The target is an RNA-binding protein from Sporocytophaga, possibly a single domain of it.

Target sequence: MYKKPEKIKTPTSRNSDVASLKDCIDDLINVYKLRGRLSEAEITGNWEKIMGKTISSRTEEIYFKDKKLFIKINSAPLKNELSFSKNKIIEKINEAVKSDVVSEIIFL

Starting minibinder: SEMEKVIKKLRKLAEKHEEFRPLLRDMARIMEFLLKLKLSKEELEEIDEMLDELEEVVMEEVKKNEEVDKILKKAFRVMKKYIKERKEAQ

Computed backbone of the complex, before any changes:
């Protein structure tokens, strides 16, 4: 067995250290993706509590795609009214879950 | 160095902000790894892409805390600058 420790580390040891760096980054990515998903589920699962009975009773469909909240309202007058207040609604929703989950609302 | 200054600030703020303590400590650890490891150009490119994704998911969660938002923005900027300089040195 040659090879001595006065030299640089073996290729396997260096690859393990690089893998540890990538694992740390990847773990954080996955943790914060999970936190985002849980916040989204909190919004959809508590829609009536957040927005009230009038809006929830007229909400036919609600889901997230790419940080956009898609809301299908089965009342054209209500849909038009809400469309003019998107920013206020976004603030209300994000404040309710204490996170900046929603970046945009799309009324269907 | 600029990296070392940010690492110290991250660790100091982690003591102050319980909610973000794990995140702030892990960011400091990532920066320490970058300083310690001799990464190839290919590895630096891969890490750079991973950091872009990390920034995207993390910054959504910290915007409401001005102090944490500010230091994390700086950490990502400083790391990306460091990576660019190391890639160009090769």
């Amino acid at each position: 067995m040659y090879k001595k420790p006065e030299k640089i580390k073996t290729p396997t040891s260096r690859n393990s250290d690089v893998a540890s760096l990538k694992d740390c980054i990847d773990d954080l990515i996955n943790v914060y993706k999970l936190r985002g998903r849980l916040s989204e589920a909190e919004i959809t699962g508590n829609w009536e509590k957040i927005m009230g009975k009038t809006i929830s009773s007229r909400t036919e469909e609600i889901y997230f795609k790419d940080k956009k909240l898609f809301i299908k309202i089965n009342s054209a007058p209500l849909k038009n009214e809400l469309s003019f207040s998107k920013n206020k609604i976004i603030e209300k929703i994000n404040e309710a879950v204490k996170s900046d989950v929603v970046s945009e609302i799309i009324f269907l | 160095s600029e990296m070392e200054k940010v690492i110290k600030k991250l660790r100091k703020l982690a003591e102050k902000h319980e909610e973000f303590r794990p995140l702030l400590r892990d960011m400091a650890r990532i920066m320490e790894f970058l300083l310690k490891l001799k990464l190839s150009k290919e590895e630096l490119e891969e890490i750079d892409e991973m950091l872009d994704e990390l920034e995207e998911v993390v910054m959504e969660e910290v915007k409401k805390n001005e102090e944490v938002d500010k230091i994390l923005k700086k950490a990502f900027r400083v790391m990306k600058k460091y990576i660019k300089e190391r890639k160009e040195a090769q």

All structures and binding outcomes here are computed predictions, with no measurements behind them.

The first variant is E61A. Binder Glu61 lies against target Tyr32, forms a salt bridge with Arg35 and hydrogen-bonds to Ser99. The replacement is predicted to be tolerated, without gain, so the starting design remains the running best. Alanine keeps only the Tyr32 contact, suggesting that the polar links add little in this setting.

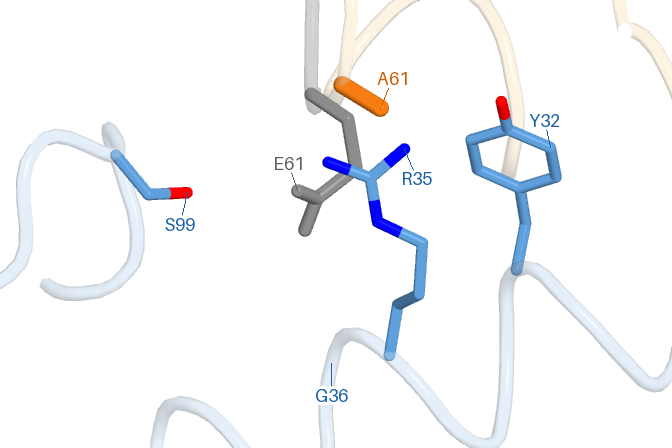
E61A beside target Tyr32, Arg35 and Ser99, with the old side chain gray, the new one orange and target residues blue. Here and below, any dashes link polar atoms that lie close in one sampled model; the text follows the consensus of the predictions, so the two can differ.

L23F replaces a binder leucine resting on target Leu28 and Tyr32. Predicted binding is weaker, and leucine stays. Phenylalanine reaches the same residues, and binder Glu61 gains packing against target Arg35, so the contacts do not explain the decline.

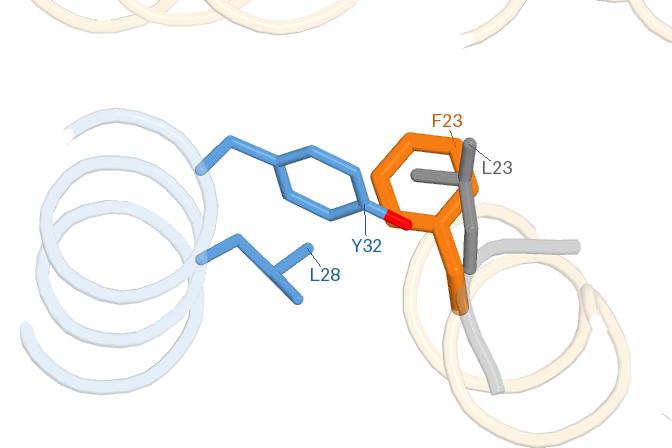
L23F with target Leu28 and Tyr32.

L34N changes a binder leucine that only grazes target Leu21. The modelled interaction is about the same, and the variant is set aside. Asparagine is just as marginal a contact, which probably explains why polarity matters little here.

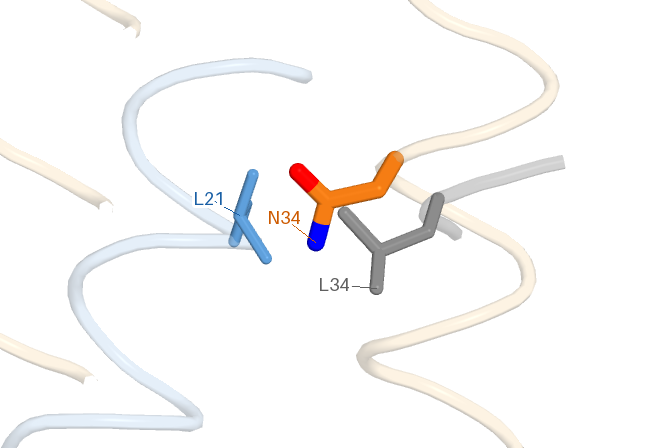
L34N near target Leu21.

In I30N/F33L, the original isoleucine touches target Leu21, Cys24 and Ile25, and the phenylalanine covers Ser20 and Leu21. The calculation has no clear preference, so the running best stands. Asn30 loses target Ile25 and Leu33 loses Ser20, while binder Leu37 and Leu51 part from target Leu21 and Ile25, respectively. Why this thinner packing costs so little is unclear.

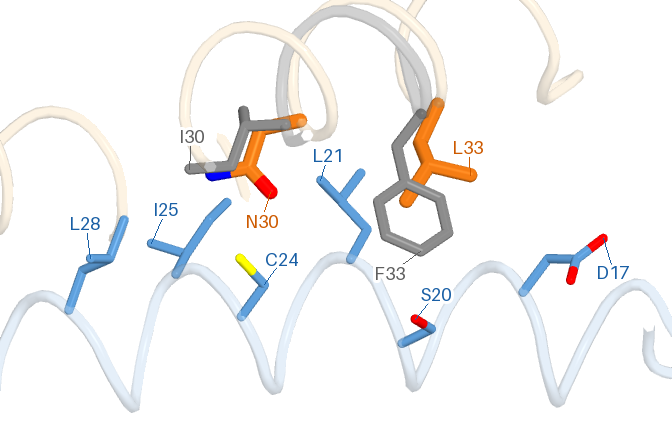
I30N/F33L with target Ser20, Leu21, Cys24 and Ile25.

E60P replaces a glutamate late in the binder's third helix, where it leans on target Lys67. This variant is predicted to bind more tightly and becomes the running best. Pro60 sits against target Asp100, and their backbones share a hydrogen bond. Binder Lys63 gains a salt bridge to Asp100, while binder Val57 trades target Lys33 for Ile29. Proline may reshape the end of the helix, and removing a negative charge may ease the approach to the aspartate.

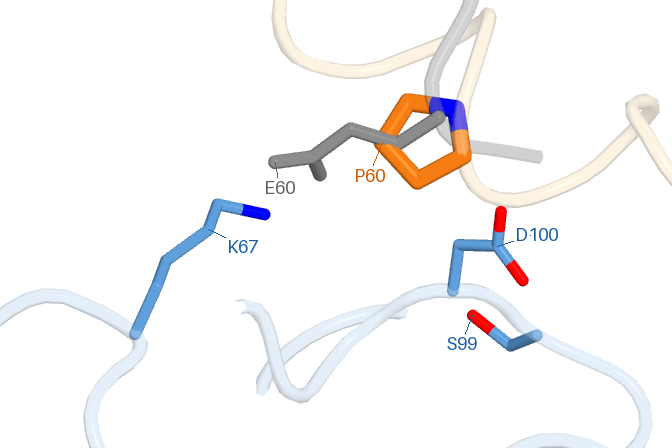
E60P with target Lys67, Ser99 and Asp100.

On that background, K63R changes the binder lysine paired with target Asp100. Predicted binding holds level, and lysine is retained. Arginine preserves both the packing and the salt bridge, so either positive side chain appears adequate.

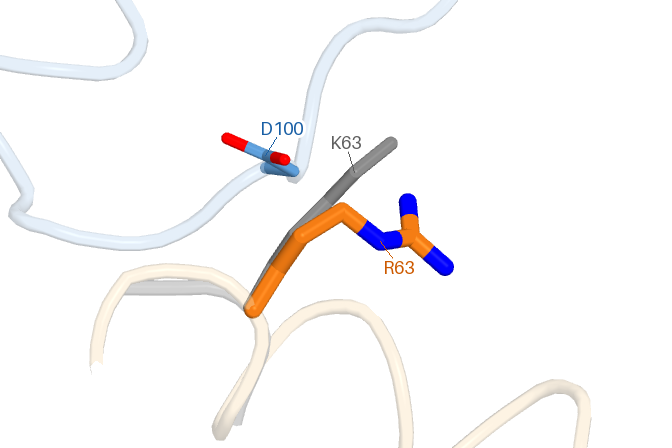
K63R beside target Asp100.

L39F/L54I alters a binder loop leucine touching target Val18 and a third-helix leucine seated on target Ile25, Leu28 and Ile29. The pair is strongly disfavored by the calculation and is dropped. Ile54 keeps the same partners and Phe39 adds target Leu21, but binder Phe33, Lys36 and Leu37 lose their respective links to target Ser20, Asp17 and Leu21. The ring may crowd its neighbors, or the beta-branched isoleucine may fit the helix poorly; their effects cannot be separated.

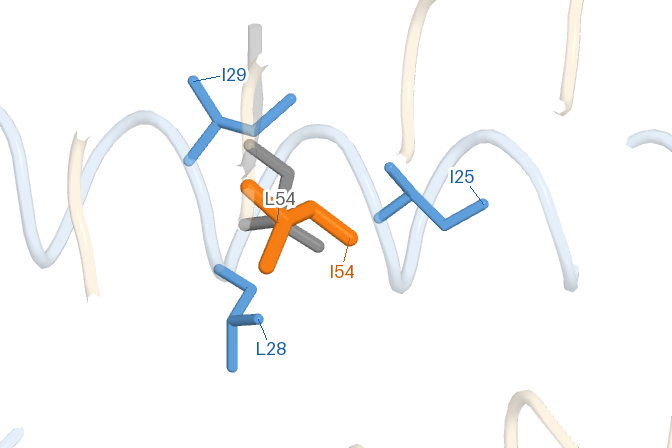
The L54I part of L39F/L54I, with target Ile25, Leu28 and Ile29.

Next comes F33Y/K38E. Binder Phe33 lies over target Ser20 and Leu21, and binder Lys38 makes a backbone hydrogen bond to target Arg14. The modelled interaction gets stronger, so both replacements join E60P in the running best. Those contacts persist, and binder Glu56 gains a backbone hydrogen bond to target Lys67. Glutamate may suit the nearby arginine electrostatically, and tyrosine may suit a partly polar edge, but neither can be credited alone.

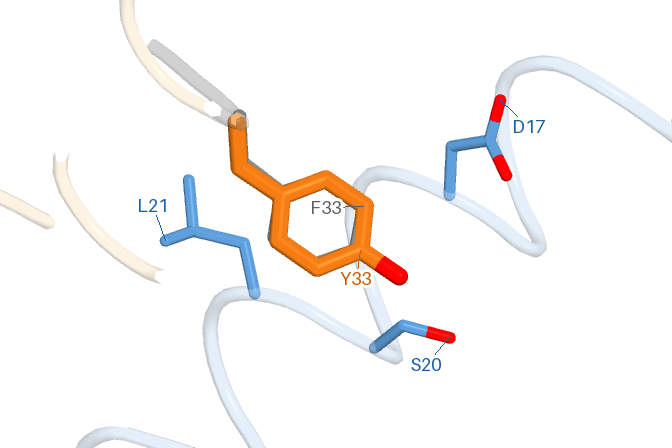
The F33Y part of F33Y/K38E, with target Asp17, Ser20 and Leu21.

K64Y replaces a binder loop lysine that sits near the likewise positive target Arg35. Predicted binding is much stronger, and the variant becomes the running best. Tyr64 spreads across target Asn94, Glu95, Lys98 and Ser99. Binder Glu61 also forms a salt bridge with Arg35, and binder Tyr33 reaches target Asp17. The gain likely combines relief of charge repulsion with a broad new surface for the ring to cover.

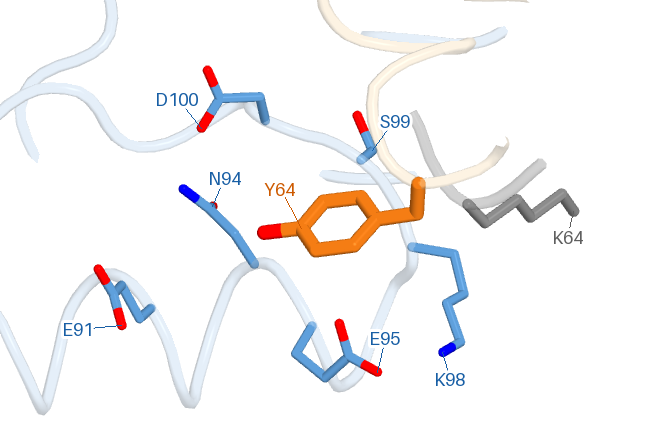
K64Y with target Asn94, Glu95, Lys98 and Ser99.

D26T changes an aspartate in the binder's second helix that contacts target Cys24 and Leu28. It is predicted to be tolerated but brings no advantage and is not kept. Threonine touches the same residues, suggesting that the charge is dispensable.

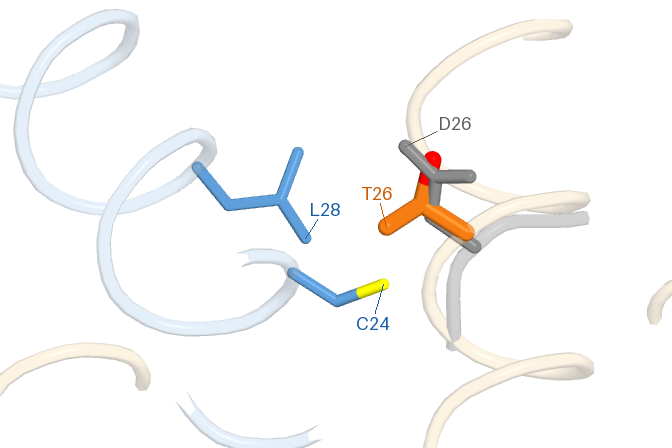
D26T with target Cys24 and Leu28.

K36I/L54I replaces the binder lysine bridged to target Asp17, along with the leucine on target Ile25, Leu28 and Ile29. The variant is predicted to bind more weakly and is discarded. Binder Ile36 and Tyr33 now meet target Ile8, but the salt bridge is gone. Ile54 loses target Leu28, and binder Leu51 and Val57 lose target Ile25 and Ile29, respectively. Both variants containing L54I are disfavored, which hints that leucine's shape matters, although neither isolates it.

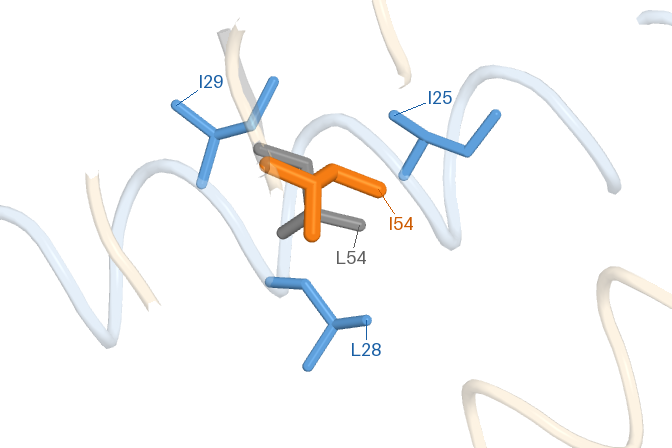
The L54I part of K36I/L54I, with target Ile25, Leu28 and Ile29.

P60K/Y64I changes the binder proline beside target Asp100 and the tyrosine on target Asn94, Glu95, Lys98 and Ser99. The combination is predicted to be severely damaging, leaving the running best in place. Lys60 keeps the backbone hydrogen bond but brings a positive charge near target Lys67, and Ile64 finds no stable partner. Target Arg35 also loses a salt bridge with binder Glu19 and packing with binder Glu61. Repulsion and the missing ring could both contribute.

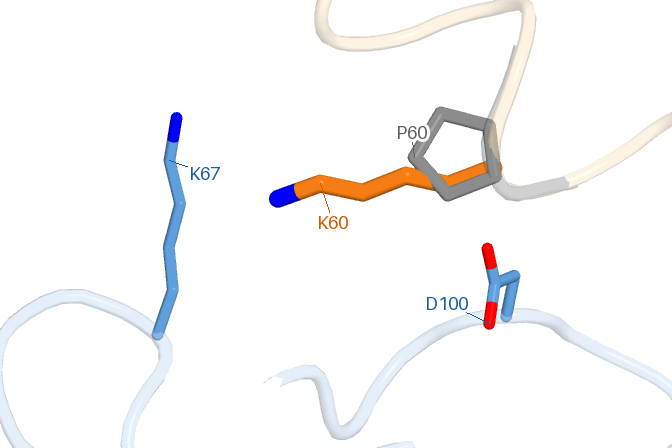
The P60K part of P60K/Y64I, with target Lys67 and Asp100.

K63R/Y64H replaces the same tyrosine together with the binder lysine paired with target Asp100. The modelled interaction gets weaker, and neither replacement is kept. Arg63 touches Asp100 without a salt bridge, His64 reaches only target Lys98, and binder Glu61 loses its bridge to target Arg35. Since K63R alone was neutral on an earlier background, histidine is the likelier cause.

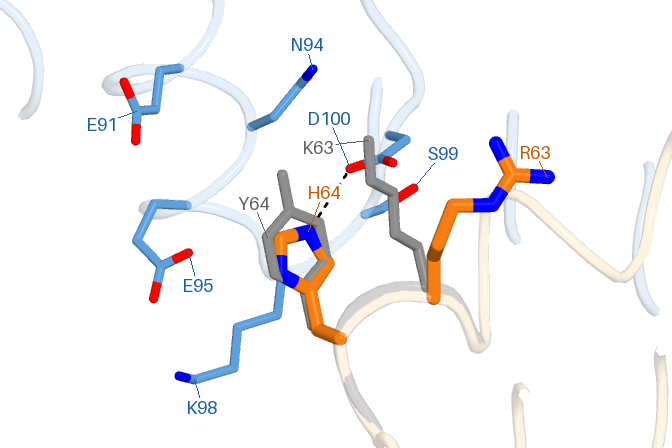
K63R/Y64H with target Asn94, Glu95, Lys98, Ser99 and Asp100.

P60I exchanges the binder proline that rests on target Asp100 and bonds to its backbone. Predicted binding is essentially unchanged, so proline stays. Isoleucine preserves both interactions and adds target Val101, while binder Val57 loses target Ile29. The earlier gain at this position therefore seems not to require proline's ring, and an uncharged side chain may be enough.

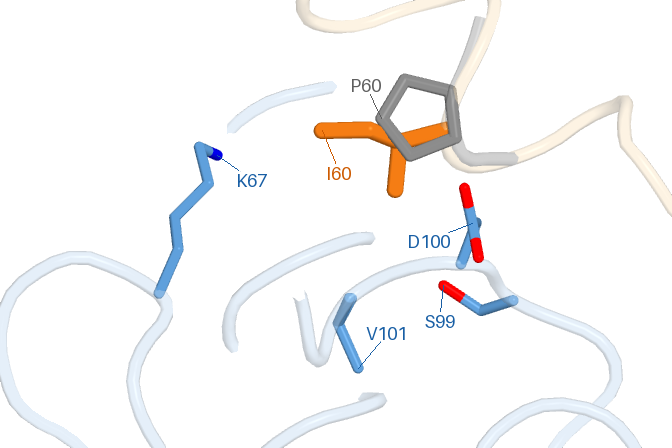
P60I with target Lys67, Asp100 and Val101.

E46R reverses the charge of a binder glutamate that lies along target Lys22 and forms a salt bridge with it. The calculation treats this as neutral, and the running best is unchanged. Arginine hardly contacts Lys22. It may avoid repulsion by turning toward solvent, and exposed salt bridges often contribute little.

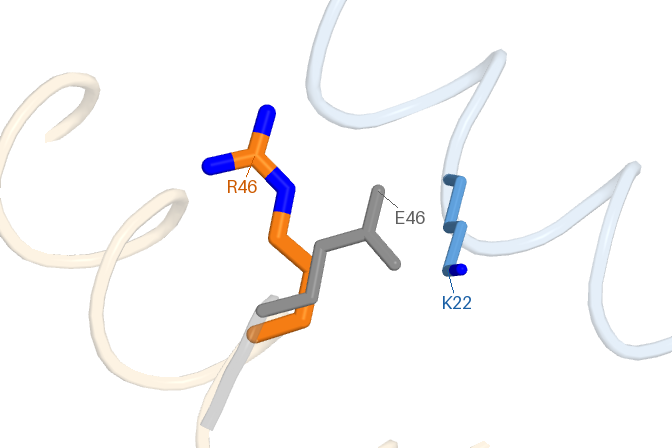
E46R near target Lys22.

D26G/Y64H alters the binder aspartate on target Cys24 and Leu28 and the tyrosine spanning target Asn94, Glu95, Lys98 and Ser99. This variant is disfavored by the calculation and is not adopted. Gly26 only brushes its former partners, while His64 contacts just Lys98, hydrogen-bonding to its backbone. Reduced packing at either site could be responsible.

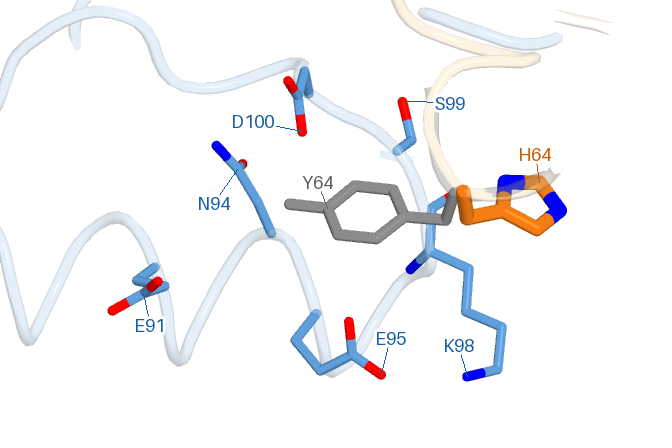
The Y64H part of D26G/Y64H, with target Asn94, Glu95, Lys98 and Ser99.

Y64H alone changes the binder tyrosine on that same target patch. Predicted binding is weaker, so tyrosine remains. Histidine hydrogen-bonds to the backbone of target Lys98 but gives up the broad packing, and binder Glu61 loses its salt bridge to target Arg35. The smaller ring apparently cannot cover the patch, which could also account for both paired variants containing it.

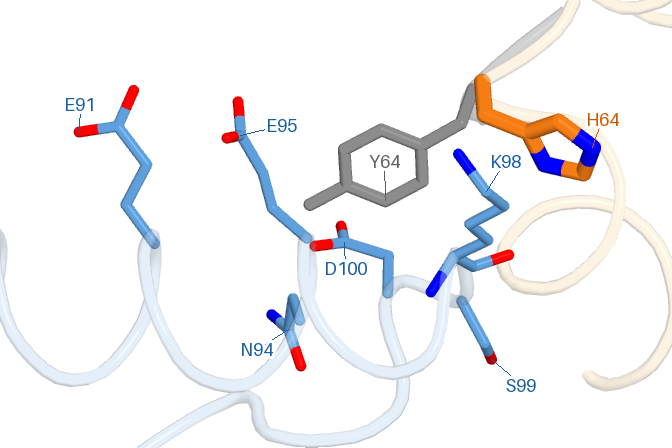
Y64H with target Asn94, Glu95, Lys98 and Ser99.

The overall best design carries F33Y/K38E/E60P/K64Y. It is predicted to bind much more tightly than the start, and its interface is modelled with confidence.

Final sequence: SEMEKVIKKLRKLAEKHEEFRPLLRDMARIMEYLLKLELSKEELEEIDEMLDELEEVVMPEVKYNEEVDKILKKAFRVMKKYIKERKEAQ

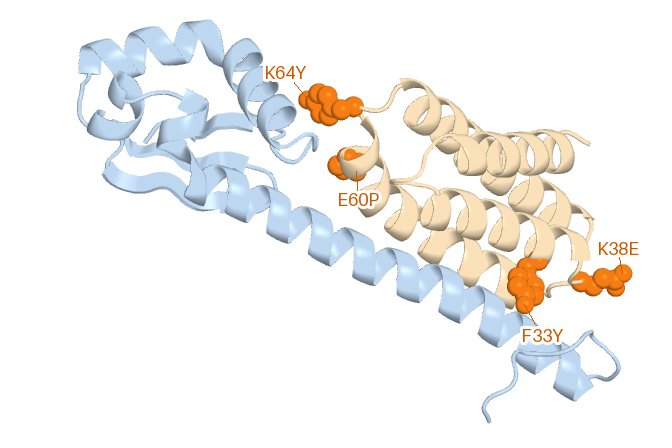
The final complex, with the target pale blue, the binder pale orange and side chains that differ from the start as orange spheres.

The predictions favor a binder that lays a hydrophobic face along target Val18, Leu21, Ile25, Leu28, Ile29 and Tyr32. Binder Leu23, Ile30, Tyr33, Leu37, Leu39, Ile47, Met50, Leu51, Leu54, Val57 and Val58 supply that face. Beyond it, the clearest preferences are tyrosine at binder position 64, covering target Asn94, Glu95, Lys98 and Ser99, and uncharged proline or isoleucine at 60, beside target Asp100. Lysine or arginine at 63 can pair with that aspartate, and binder Tyr33 and Glu38 are favored as a pair.

Binder positions 26, 34, 46 and 61 each tolerate the single replacement tried, so a modelled salt bridge is not necessarily an important one. The calculations argue against phenylalanine at 23 and histidine or lysine at 64. They also disfavor L39F/L54I, K36I/L54I and P60K/Y64I, though the share of each replacement in those pairs remains uncertain.